# Point variants of a minibinder against a resolvase/invertase-type recombinase domain

The binder covered a surface of strand, loop and helix, mixing charged and nonpolar side chains, on a resolvase/invertase-type recombinase catalytic domain-containing protein from Nocardia.

Target sequence: MRSRPTAIGYLRTDVSGTARLRDQHEIRRLAVRLGYDFADMIVYDPKFGRPPLARLKAQATRLDAEAVIVPGPEHFDGGRVPESLVERLDVVTVRPEETYARRAAPPDPAQHSPASL

Starting minibinder, 87 residues: MSEVKKLVKELVKEDPEAKEYFEELAKEVGSEEKAIELLEKIYNENKKKRPKSFATDKQQKYALKKIARLLLRQVRDGGISPIKFID

Predicted complex (target, then binder):
Amino acid sequence: MRSRPTAIGYLRTDVSGTARLRDQHEIRRLAVRLGYDFADMIVYDPKFGRPPLARLKAQATRLDAEAVIVPGPEHFDGGRVPESLVERLDVVTVRPEETYARRAAPPDPAQHSPASL
Amino acid sequence: MSEVKKLVKELVKEDPEAKEYFEELAKEVGSEEKAIELLEKIYNENKKKRPKSFATDKQQKYALKKIARLLLRQVRDGGISPIKFID
């Protein structure tokens, strides 16, 4: 296997509540078990900032991260993993344990005009 | 020949990136046969859970490409986490 892919963690404090430390521990533990190099944990409190999707993407880019690990989809607005996040990143949930695989580019020939994509 | 083996043969002919993933996976696990066996296990588990995401040849090949990539990225303690596809 080549070098380990990098992951970052993300959680909302208002969703984790009293389970904040458990959620952080579970994120780190899952990262290790799946073979990620765990580089950062983003802990977001909505009282003190804007929703962090742009910050999360920027941090992932800065750290060359391939994955974001969260306790569950409820930590995102609307309770769903954002499609814009999955465009370039795998999103891993702890409960239930799932990986939202990043999108591969759609097949070009099916969609292009007389000029190719 | 298994459904997955056929799909992988077609996929690597038409998609150089998928070919690279499959070749790296085969090298990592020791043979093409072992790589196919691992892909089959995960493919079938995911198809069983979400059959509509595996309805066409394109979807099936797309899933195999994603599984191969995740196996190269997540295989440390017995496999990848269950995959959820967002199409």

All structures and outcomes were computed, and none was measured experimentally. Each variant was compared with the parent sequence, meaning the best design up to that point. Residues belong to the binder unless marked as the target's.

## 1. Y62→I

Y62, in helix 5, lay against target A104 and hydrogen-bonded to its backbone. The isoleucine variant was predicted to bind less tightly than the parent sequence. It could not be placed reliably, but a short, branched side chain would plausibly lack both the reach and the hydrogen bond of tyrosine.

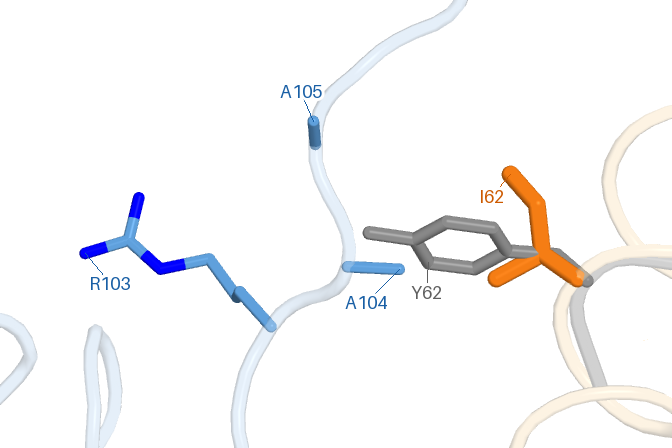
Y62→I laid onto the earlier pose near target R103, A104 and A105, with the old side chain gray, the new one orange and target residues blue. In every panel, a dashed line is a polar contact in that particular model; the text goes by what most predictions agree on, which may be fewer bonds.

## 2. L72→P

L72, also in helix 5, had no lasting contact with the target. The binder bearing proline was predicted to bind far better and became the parent sequence. P72 made no steady contact either, but K66 replaced R69 in a salt bridge with target D90, and Y62 bonded to the backbone of target R102. R69 and R76 left the like charges of target R102 and R4, although R69 approached target R2. Proline may have acted indirectly by distorting the helix.

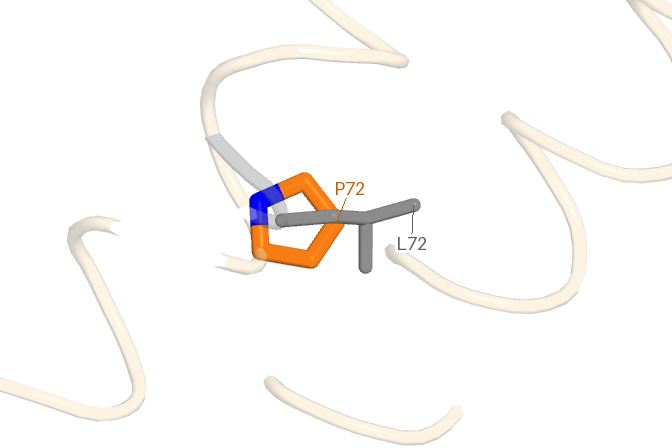
L72→P, with the old binder laid onto the new pose.

## 3. Y21→F

Y21, in helix 2, grazed target R2. With phenylalanine, engagement was expected to be about the same, and the parent sequence was kept. F21 had no persistent contact, suggesting that the hydroxyl contributed little.

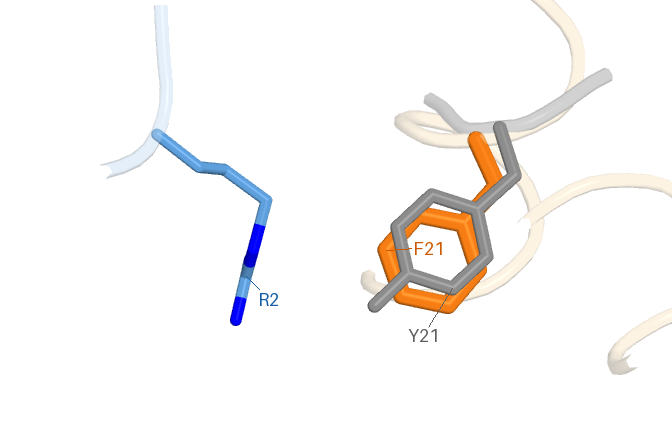
Y21→F beside target R2.

## 4. P82→F

P82, in the C-terminal loop, rested on target E98 and formed a backbone hydrogen bond with target T99. The predicted verdict was a greatly impaired binder. F82 kept both interactions, so local contacts did not explain the result. Elsewhere, Y62 lost its bond to target R102, and K66 ceded target D90 to R69. Proline's rigidity may have helped position the binder.

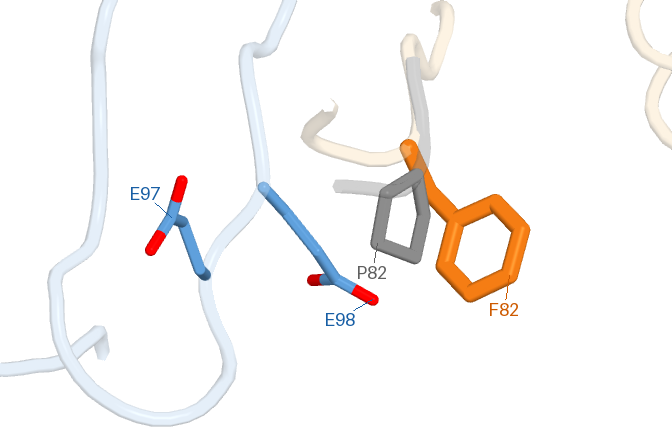
P82→F beside target E97 and E98.

## 5. R69→H

R69, in helix 5, formed a salt bridge with target E66 while lying near the positive charge of target R2. Histidine was predicted to leave the binder far less able to bind. H69 only brushed target E66, and D87 lost its backbone bond to target R103. The shorter, mostly neutral side chain probably could not replace the salt bridge.

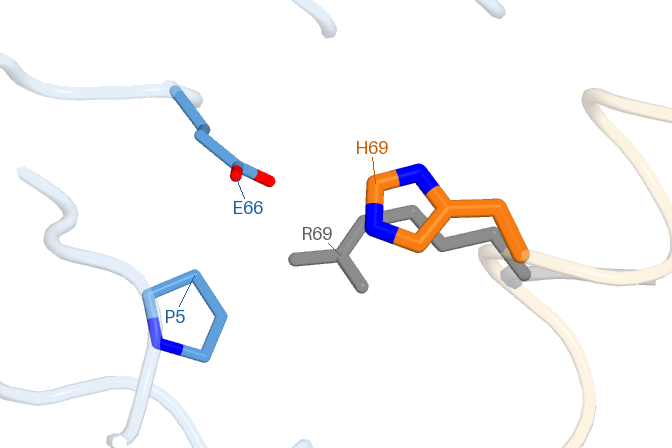
R69→H beside target P5 and E66.

## 6. L70→E

L70, in helix 5, sat against target T99. The computed effect of glutamate on affinity was strongly detrimental. No dependable pose emerged, though burying a charge at a site suited to a nonpolar side chain would likely be costly.

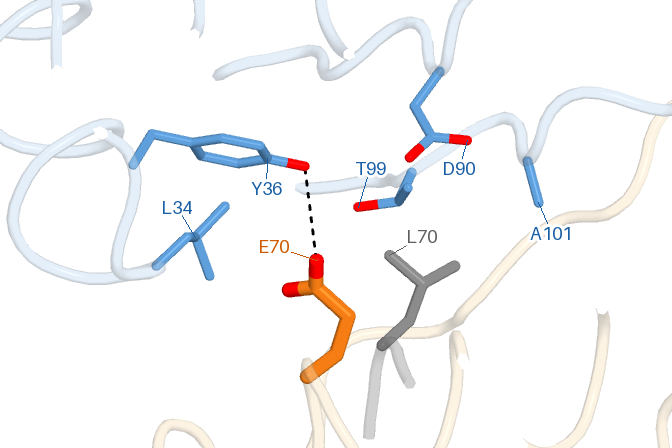
L70→E among target L34, Y36, D90, T99 and A101.

## 7. D77→S

D77, in helix 5, lay against target R33 and formed a salt bridge with it. The serine variant was modelled as binding less tightly. S77 touched target R33 and L34 without the charge pairing, Y62 shifted its hydrogen bond from target R102 to A104, and R69 displaced K66 at target D90. Serine apparently offered too little to offset these changes.

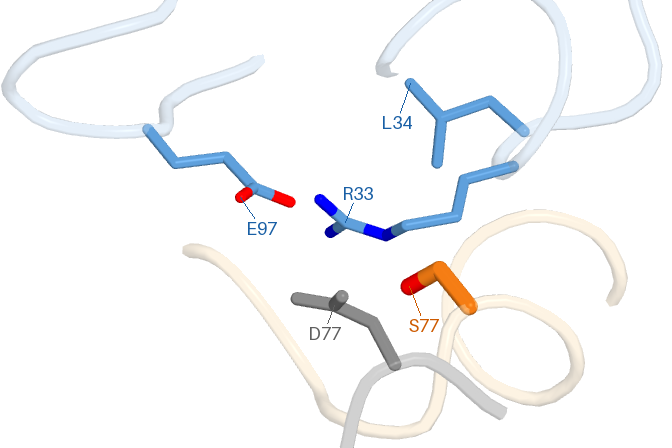
D77→S beside target R33, L34 and E97.

## 8. K66→Y/S81→Y

K66, in helix 5, paired with target D90 and touched target A101, while loop residue S81 rested on target E97. The binder bearing both tyrosines was predicted to bind far worse. Its placement was uncertain. Loss of the positive charge or crowding at the loop could have been responsible, but neither mutation was tested alone.

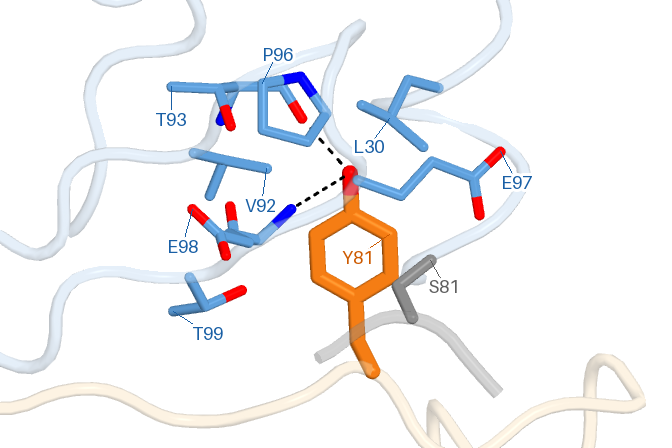
S81→Y near target L30, V92, E97 and T99.

## 9. D87→H

The C-terminal D87 hydrogen-bonded through its backbone to target R103. With histidine, engagement was expected to be severely impaired. H87 only skimmed target E83 and R103. The bonds from Y62 to target R102 and from K66 to target D90 also disappeared, suggesting that a loosened terminus unsettled helix 5.

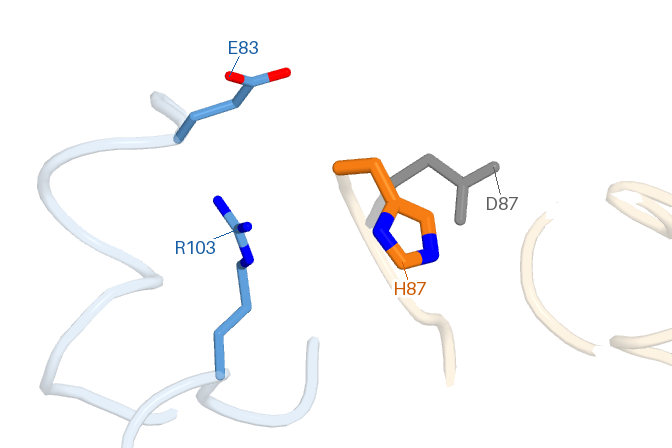
D87→H beside target E83 and R103.

## 10. Y62→L

Y62 now lay along target R102, R103 and A104, bonding to the backbone of the first. The predicted verdict for leucine was an impaired binder. L62 scarcely reached target R103, and the salt bridges from K66 to target D90 and from R69 to target E66 were lost. As with isoleucine, nonpolar bulk seemed a poor substitute for a ring carrying a hydroxyl.

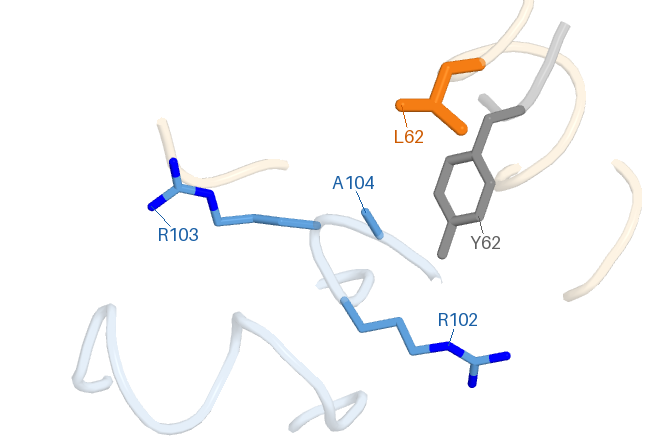
Y62→L beside target R102, R103 and A104.

## 11. R69→Y

R69 still paired with target E66, close to target R2. Tyrosine was predicted to leave the binder better able to bind, and this variant became the parent sequence. Y69 both lay against target E66 and hydrogen-bonded to it, while I86 gained contact with target V81. Tyrosine probably supplied the reach that histidine lacked, without arginine's repulsion from nearby target arginines.

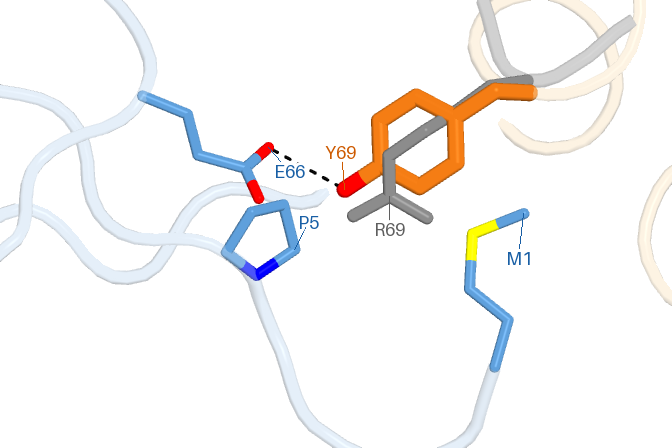
R69→Y beside target M1, P5 and E66.

## 12. E24→L/Y69→R

E24, in helix 2, lightly touched target M1, and Y69 was bonded to target E66. The computed effect of the pair on affinity was strongly detrimental. L24 had no stable contact, while R69 paired with target D90 beside the like charge of target R102. This agreed with the preference for tyrosine at position 69, although E24→L may have added to the loss.

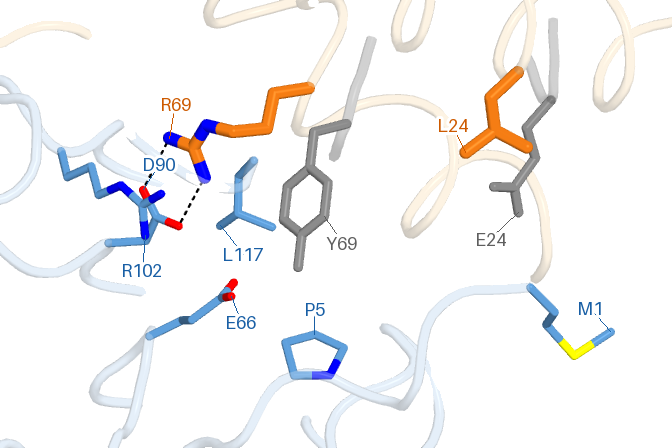
E24→L/Y69→R near target M1, E66, D90 and R102.

## 13. Y62→M/Y69→L

Y62 lay along target R102 to A104, bonding to the backbone there, and Y69 held target E66. The double variant was predicted to bind far less tightly. The pose shifted, leaving M62 against target A105 and L69 in marginal contact with target R102. Neither side chain could reproduce the tyrosine hydrogen bonds, a likely cause, but their shares could not be separated.

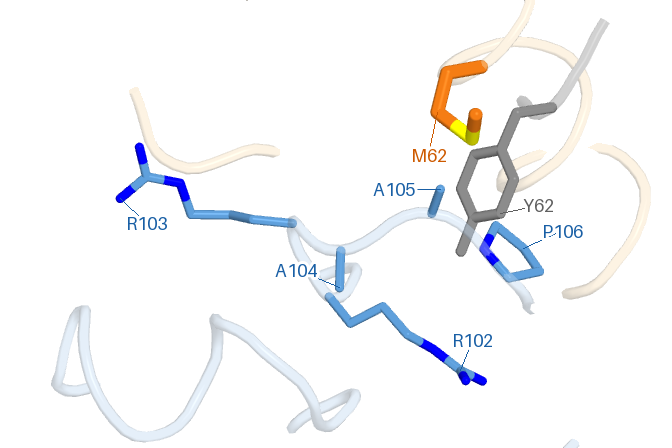
Y62→M beside target R102 to P106.

## 14. D87→E

D87 retained its backbone bond to target R103. The binder bearing glutamate was modelled as binding worse. E87 preserved both the bond and the charge, so its own contacts gave no explanation, although I86 lost touch with target V81.

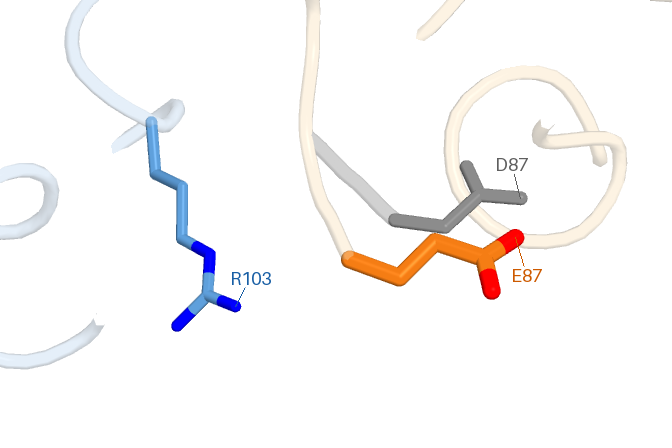
D87→E beside target R103.

## 15. D77→G

D77 still lay against target R33 in a salt bridge. With glycine, engagement was expected to be greatly enhanced, and the mutation was carried forward. G77 hardly touched target R33, R73 settled onto target P5, and Y62 lost its bond to the backbone of target R103. Since serine also removed the charge yet fared worse, the benefit plausibly came from the room or backbone freedom of having no side chain.

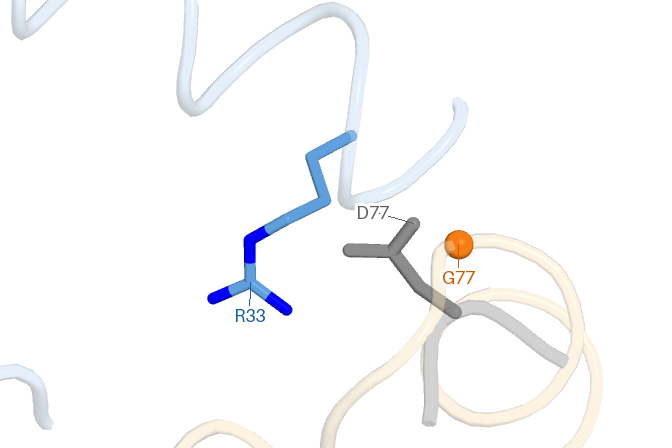
D77→G beside target R33.

## 16. P72→L/D87→Q

P72 brushed target R2, and D87 met target R103 through its backbone. The predicted effect of the pair on affinity was beneficial, and both were retained. L72 made no steady contact, whereas Q87 lay against target R103 and hydrogen-bonded to it. L70 gained contact with target T99 and A101, and R73 bonded to the backbone of target G35. Glutamine's amide may have suited the arginine, and leucine the helix, but neither could be credited alone. Proline was evidently dispensable in this background.

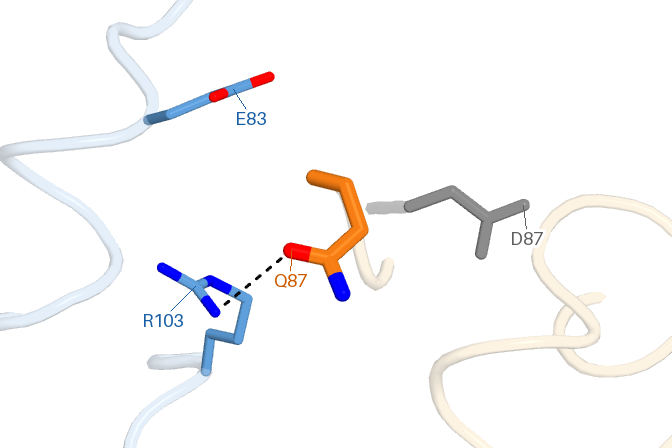
D87→Q beside target E83 and R103.

## Final design and target preferences

Variant 16 was the best overall. It differed from the start by R69→Y/D77→G/D87→Q and was predicted to bind far better, with a confidently modelled interface.

Final sequence: MSEVKKLVKELVKEDPEAKEYFEELAKEVGSEEKAIELLEKIYNENKKKRPKSFATDKQQKYALKKIAYLLLRQVRGGGISPIKFIQ

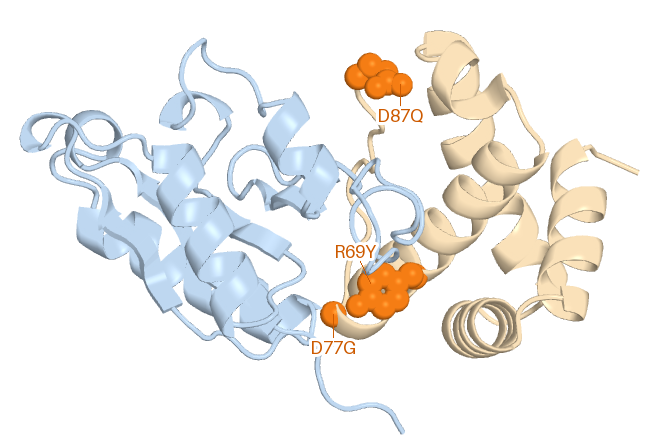
The final complex, with the target pale blue, the binder pale orange and side chains that differ from the start as orange spheres.

Helix 5 and the C-terminal loop carried most of the modelled interface. R73 rested on target P5 and Y36, P82 and K84 paired backbone to backbone with target T99, and K84 did so with target A101 as well. I86 covered the nonpolar target V81, V86 and Y100, while E17 and E20 of helix 2 formed salt bridges with target R2. Of these positions only 82 was varied, and proline was preferred to phenylalanine.

The predictions favored tyrosine at 62 and 69, where a ring could both pack and hydrogen-bond, along with leucine at 70 and glycine at 77. With less direct support, they favored lysine at 66 facing target D90, a small residue at 81, and glutamine at 87 together with leucine at 72. They disfavored aliphatic replacements for Y62, histidine or arginine at 69, a negative charge at 70, serine at 77, tyrosines at both 66 and 81, and histidine or glutamate at the C-terminus.